# Mutations in a nanobody modelled against an HxlR-family regulator

The target is a bacterial transcriptional regulator of the HxlR family, possibly a single domain of the full protein. The site comprises helical segments, strands and their adjoining loops, and part of the arginine-rich C-terminal tail.

Target sequence: MKRLRKTYGCPVELSLDFVGGKWKTVILAWLKEAPHRYNELRARLPDISDKVLTERLKDLEMLGLITKAQAPGQPGVQLYLLTERGESLRPVLDALYAWGADMAHELKVSVGTPRPRQRRRYRQEEPEPA

Starting nanobody (VHH) sequence: EVQLVESGGGLVQPGGSLRLSCAASGRTSGVYFYGWFRQAPGKGRELVASIFVLSGIAYYPDSVEGRFTISRDNAKRMVYLQMNSLRAEDTAVYYCAAIRLIRSKLEPQYWGQGTQVTVSS

Here is the predicted structure of the unmutated complex.
């Protein structure tokens, strides 16, 4: 993880140290909708490699934006979820989504429609990568 | 500072159904999940359903999958547990809980007083 500086020229530079890059922001955008197991996030992001996903999740954890926690009452189930700091980004993530949707309409770009599942099981489906 | 009051428990025959209700009041900010737990005599509390506050996605252990359904009415501040195809092993005191993220753990922080469910063969 890149160490934060003592001073920045503008608040946006600090923001980019937290959420800069395509994958970190998109991971956060999914996690604001629901907690996810690793394999669920991997399925949301078919173009990301396991190596890159693992690295981005580690970076987000080190920045204090997400955490990995055991699902309530299910010792074999680990979830990634936003921390309180990560939740404070929700207005920013919502604005990015809205702006991206408007731009996709203007540019006639096809975008997917995320739909969280309404029902999940508390059981191990597939091991996470180490 | 979250108060939880359960209702709807009772005596039911095997194969029967029962709906539990939980009224939530007070300061609910920071609650990530509401959960239903049960405790049979001489045993620990066991999670049987939870619902993520923001999206309404529900989670169940295998022991109740397909038989129990948690749901939430945000306007009425109610959490429900619909229990179908009840069995003798479902007999327990059922508790509603508010679950928060504390020190990287999802922990029940607030509990109701419980409601008894008895499935008599």
């Amino acid at each position: 993880m890149k160490r934060l500086r003592k001073t920045y020229g503008c608040p946006v530079e600090l923001s980019l140290d937290f959420v800069g890059g395509k994958w970190k922001t998109v991971i956060l955008a999914w996690l604001k909708e629901a907690p996810h197991r690793y394999n669920e996030l991997r399925a949301r992001l078919p173009d990301i490699s396991d190596k890159v996903l693992t690295e981005r999740l580690k970076d987000l954890e080190m920045l204090g934006l997400i955490t990995k926690a055991q699902a309530p009452g299910q010792p074999g189930v680990q979830l990634y979820l936003l921390t309180e700091r990560g939740e404070s980004l929700r207005p920013v993530l919502d604005a990015l989504y809205a702006w991206g949707a408007d731009m996709a309409h203007e540019l006639k770009v096809s975008v997917g429609t995320p739909r969280p599942r309404q029902r999940r099981r508390y059981r191990q489906e597939e091991p996470e990568p180490a | 500072e979250v108060q939880l009051v359960e209702s709807g428990g009772g005596l039911v025959q095997p194969g029967g159904s029962l709906r539990l209700s939980c009224a939530a009041s007070g300061r609910t900010s920071g609650v990530y999940f509401y959960g239903w737990f049960r405790q049979a005599p001489g045993k620990g509390r066991e999670l049987v359903a939870s619902i993520f506050v923001l999206s309404g996605i529900a989670y169940y252990p295998d022991s109740v999958e397909g038989r129990f359904t948690i749901s939430r009415d945000n306007a009425k501040r109610m959490v429900y547990l619909q229990m179908n195809s009840l069995r003798a092993e479902d007999t327990a005191v059922y508790y509603c809980a508010a679950i928060r993220l504390i020190r990287s753990k999802l922990e029940p922080q607030y509990w109701g007083q419980g409601t008894q469910v008895t499935v008599s063969s």

Residues are numbered sequentially along each chain, without an antibody numbering scheme. All structures and binding changes described here are computed predictions, not experimental observations. Each variant is built on, and compared with, the best design so far, called the baseline. Mutations always refer to the binder.

## 1. I57Y

Variant I57Y behaves as an improved binder in the model and becomes the baseline. In CDR2, I57 lies against P116 and R120 of the target's tail, whereas Y57 rests on target A34 and P35. The broad ring plausibly suits this small nonpolar patch. The pose also shifts, bringing binder F52 onto target L81 and giving binder Y59 a hydrogen bond to target Q74, although some contacts are lost elsewhere.

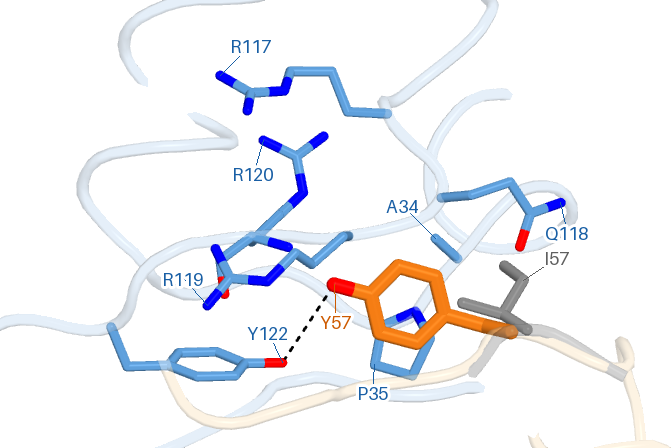
I57Y near target A34, P35 and Y122, with the old binder overlaid on the new pose, the old side chain gray, the new one orange and target residues blue. In every panel, a dashed line is a polar contact in that particular model; the description keeps to bonds found in a majority of the models.

## 2. Y57D and A58T

Computationally, the binder carrying Y57D and A58T binds less favorably than the baseline, and the pair is discarded. No reliable pose emerges, so new contacts cannot be assigned. A short, charged aspartate is probably a poor substitute for the ring covering target A34 and P35, but the two CDR2 mutations are not separated here.

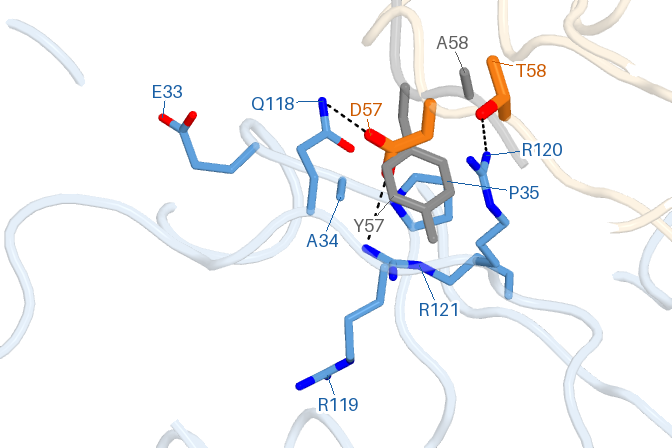
Y57D and A58T, with target E33, A34, P35 and R119.

## 3. A58T and Y59R

The variant combining A58T and Y59R, modelled in complex with the target, is seemingly a weaker binder and is not kept. A58 only grazes target R119, and T58 makes no consistent contact. In a shifted pose, R59 gives up the tyrosine's hold on target Q74 and Y122. It forms a salt bridge with target E40 but also approaches the positive R37, which may offset that gain.

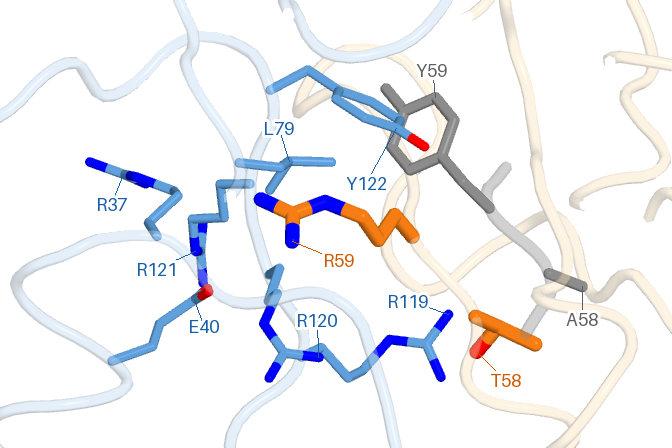
A58T and Y59R, with target R37, E40, R119 and Y122.

## 4. Y59R

Per the model, Y59R alone probably impairs recognition of the target, so the baseline stands. The pose shifts, and R59 retains a hydrogen bond to target Q74 but lacks the ring's packing against Q74 and Y122. It also sits near the like charge of target R120. The hydrogen bond by itself appears insufficient.

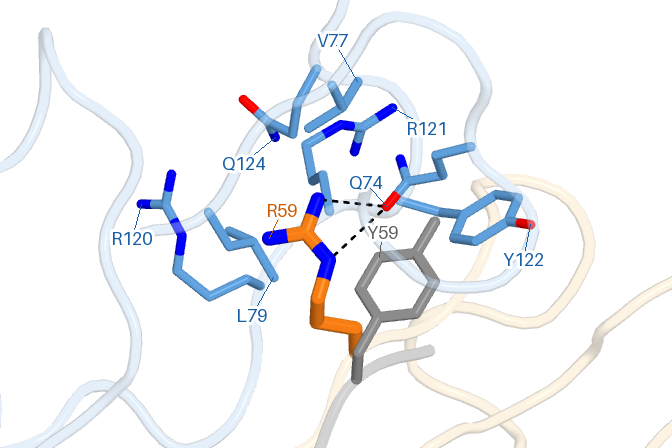
Y59R, with target Q74, R120 and Y122.

## 5. F33Y

Variant F33Y behaves as a compromised binder in the prediction and is dropped. This CDR1 residue rests on target P72 with or without the added hydroxyl. The pose moves, but the contacts do not explain the decline.

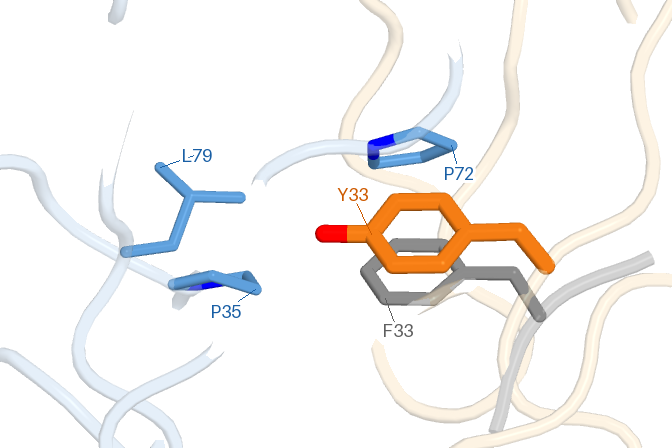
F33Y, with target P35, P72 and L79.

## 6. Y32W

Computationally, the binder carrying Y32W binds far more favorably than the baseline and replaces it. In CDR1, Y32 contacts target L81, whereas W32 spreads over target T67 and T83. L81 is now covered by binder F33 and L106. The larger indole probably buries more of this strand surface while its neighbors take over the leucine.

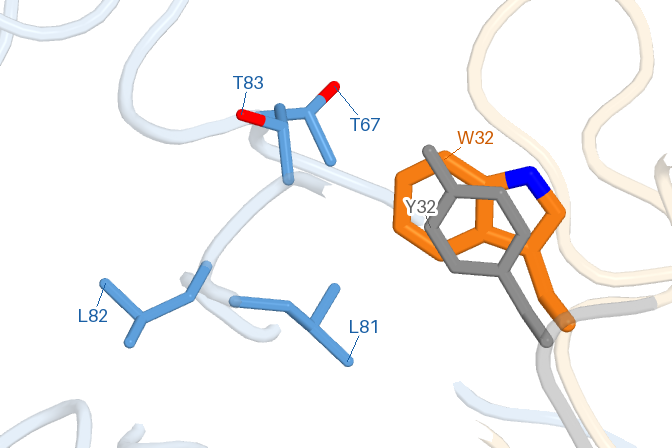
Y32W, with target T67, L81, L82 and T83.

## 7. F52V and L54F

The modelled variant with F52V and L54F is seemingly a much weaker binder and is rejected. CDR2 position 52 exchanges contact with target L81 for P35, and position 54 moves from target T83 to E87. Binder Y59 also loses its hydrogen bond to target Q74. Shrinking a ring to valine may leave the interface underfilled, although either mutation could contribute.

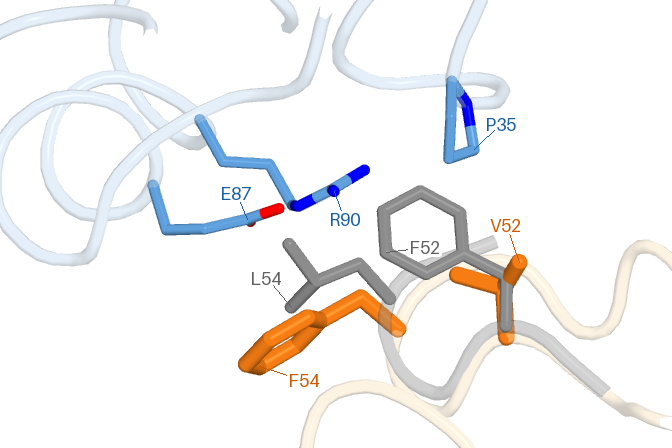
F52V and L54F near target P35, E87 and R90, with the old binder overlaid on the new pose.

## 8. Y59R

Per the model, Y59R probably impairs recognition on the W32 baseline too, and is not adopted. R59 keeps the hydrogen bond to target Q74 and lies against target L79 and Y122, but the tyrosine's packing on Q74 and R121 disappears. No close like charge appears this time, suggesting that repulsion is not arginine's only drawback here.

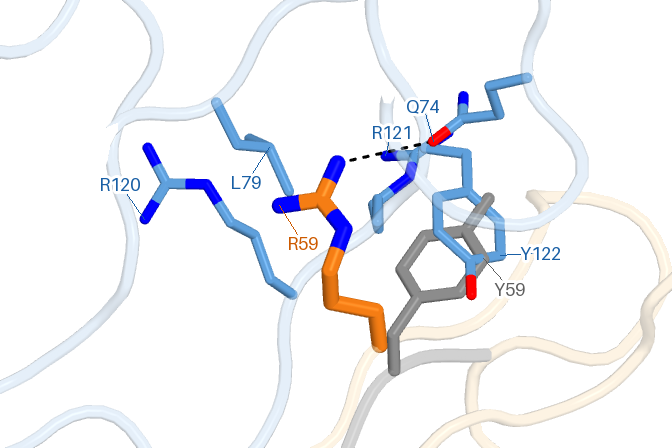
Y59R, with target Q74, L79, R121 and Y122.

## 9. Y59L

Variant Y59L is predicted to be a poorer binder, leaving the baseline in place. Leucine cannot hydrogen-bond to target Q74 through its side chain, and it only brushes that residue and others nearby. The pose shifts, and binder F33 and F52 leave target L81. Hydrophobicity alone seems unable to replace the tyrosine.

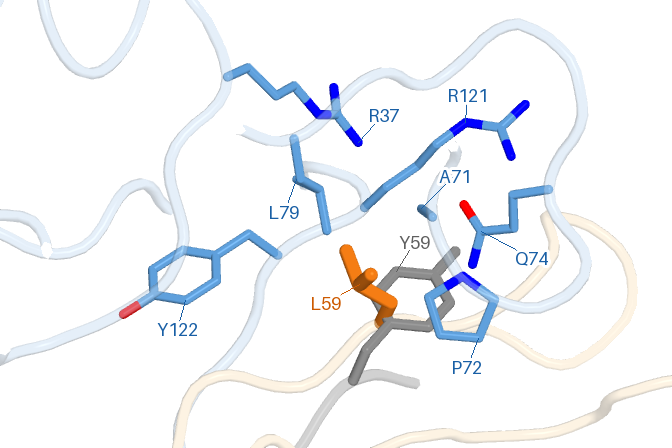
Y59L, with target P72, Q74, L79 and Y122.

## 10. F33Y and Y59H

Computationally, the binder carrying F33Y and Y59H compares unfavorably with the baseline and is set aside. Although the pose shifts, Y33 preserves the contacts with target P72 and L81. H59 still hydrogen-bonds to and leans on target Q74, but no longer packs against R121 or Y122. The smaller ring may be responsible, though F33Y could share in the decline.

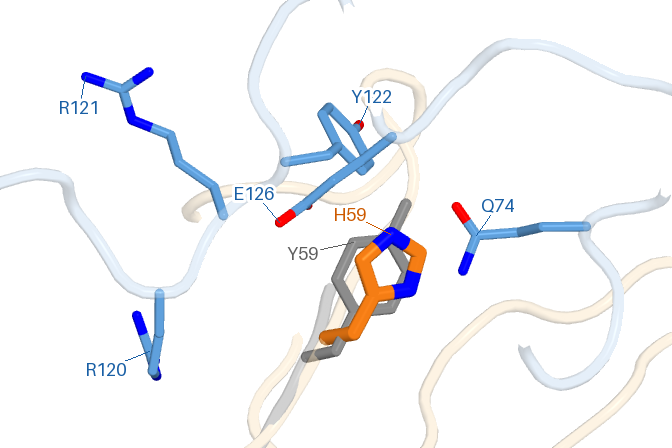
Y59H, with target Q74, R121 and Y122.

## 11. A58T

The A58T variant, modelled with the target, is seemingly no different as a binder, and alanine is retained. A58 makes only glancing contact with target R120, and T58 finds no stable partner in the shifted pose. This suggests that the earlier pairs containing A58T suffered mainly from their other mutation, although they were built on a different baseline.

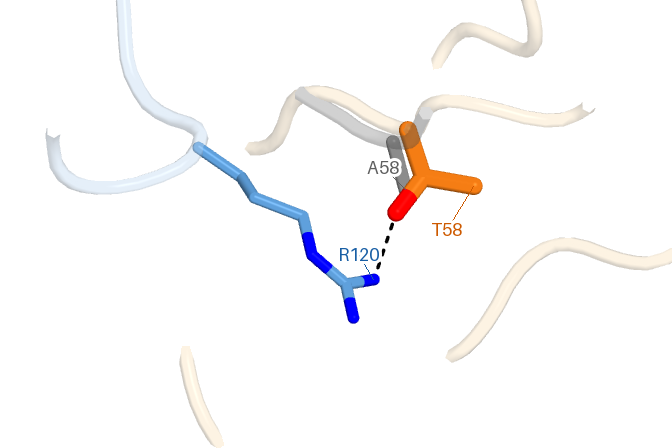
A58T, with target R120.

## 12. L54F and Y57M

Per the model, L54F with Y57M probably impairs recognition, and the pair is not kept. F54 again moves from target T83 to E87. M57 touches target A34 and P116 but loses the tyrosine's contacts with P35, R119 and Y122, and the pose shifts. A flexible chain may cover this surface less well than a ring, but neither mutation is isolated.

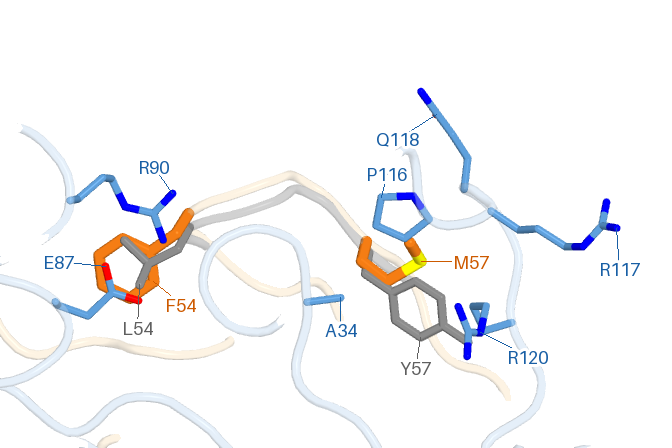
L54F and Y57M near target A34, E87 and P116, with the old binder overlaid on the new pose.

## 13. F52Y and L54F

The variant with F52Y and L54F behaves as an improved binder in the model and becomes the baseline. Y52 leaves target L81, rests on P35 and hydrogen-bonds to E87, while F54 trades target T83 for packing against that same glutamate. In the shifted pose, binder W32 leaves target T67, gains E84 and hydrogen-bonds to the L82 backbone.

F54 also contacts E87 in the two unfavorable pairs, so the hydroxyl of Y52, a good partner for a carboxylate, is a plausible distinguishing feature. The gain can nevertheless be assigned only to the pair.

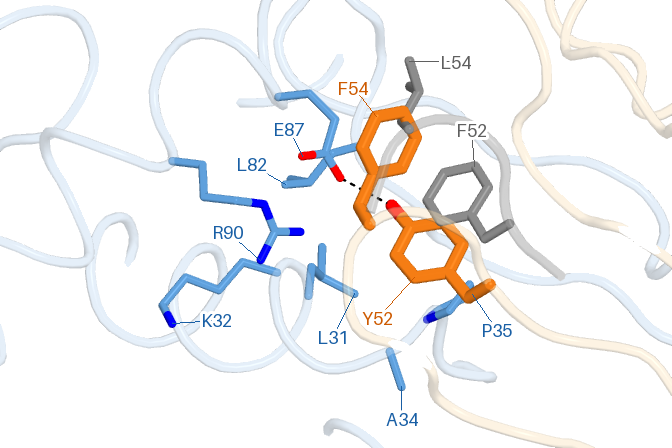
F52Y and L54F, with target P35, L82, E87 and R90.

## 14. Y57R

Computationally, the binder carrying Y57R binds less favorably than the baseline, so tyrosine stays. R57 keeps contact with target A34 and lies along R120, but loses the packing and hydrogen bond with target Y122. Its charge sits near target R44 and R120, where repulsion is likely. Binder Y59 also disengages from target Q74.

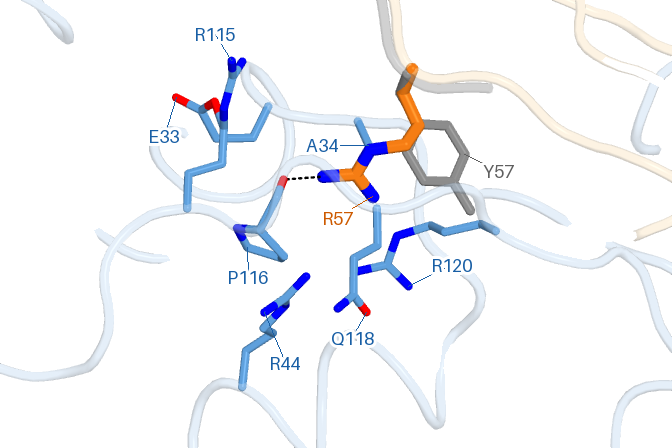
Y57R, with target A34, R44 and R120.

## 15. F33Y

Modelled on this baseline, the F33Y variant seemingly binds about as well and is not adopted. Y33 retains contact with target P72 but loses P35. As before, the hydroxyl gains no hydrogen bond to the target, and the contacts do not show why the mutation is now tolerated.

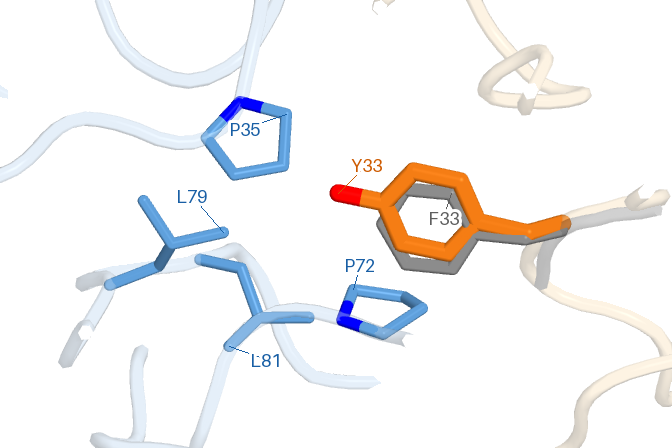
F33Y, with target P35, P72 and L81.

## 16. S55A and I99M

Per the model, S55A with I99M probably impairs recognition severely, and both are discarded. In CDR2, A55 still touches target E33 but loses the serine's hydrogen bond to its backbone, while its own backbone bonds to target Q124. In CDR3, M99 contacts target P72 as isoleucine does. The pose shifts, and binder Y59 loses its bond to target Q74. The missing serine hydroxyl is a plausible cause, but a cost from the more flexible methionine cannot be excluded.

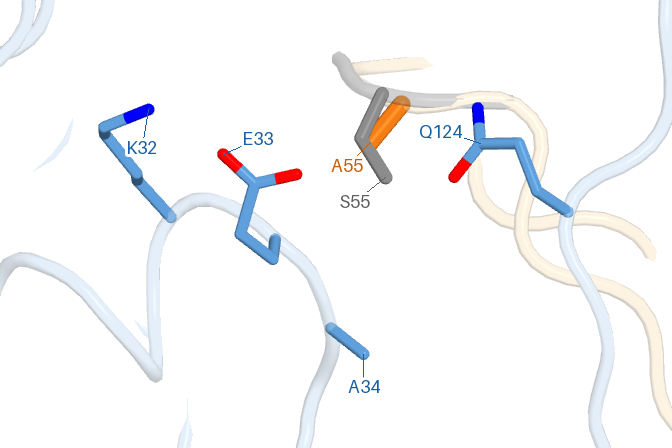
S55A, with target E33, A34 and Q124.

## Final design and target preferences

The best design is variant 13, which carries Y32W, F52Y, L54F and I57Y. It is predicted to bind far better than the starting nanobody, and its interface is modelled with confidence.

Final sequence: EVQLVESGGGLVQPGGSLRLSCAASGRTSGVWFYGWFRQAPGKGRELVASIYVFSGYAYYPDSVEGRFTISRDNAKRMVYLQMNSLRAEDTAVYYCAAIRLIRSKLEPQYWGQGTQVTVSS

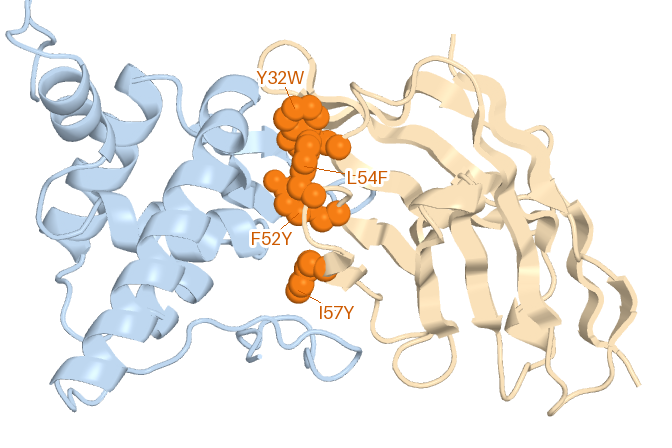
The final complex, with the target pale blue, the binder pale orange and side chains that differ from the start shown as orange spheres.

The predictions favor large aromatic side chains across CDR1 and CDR2. Tryptophan at binder position 32, the largest gain from a single mutation, covers target L81, T83 and E84 and bonds to the L82 backbone. Tyrosine is preferred at 57, against target A34 and Y122, and at 59, where it both packs on and hydrogen-bonds to target Q74. Binder Y52 and F54 are favored as a pair around target E87.

The remaining contacts come from residues kept from the start. Binder S55 bonds to the target E33 backbone, and binder F33, I99 and L106 provide nonpolar cover for target P72. Binder L101 and S104 meet target T67, though they and L106 are untested by mutation.

The predictions disfavor arginine at 57 or 59, near the target's basic residues, and leucine at 59. Aspartate or methionine at 57, histidine at 59, valine at 52, alanine at 55 and methionine at 99 appear only in unfavorable pairs, so the case against each is less certain. Tyrosine at 33 and threonine at 58 offer no predicted benefit.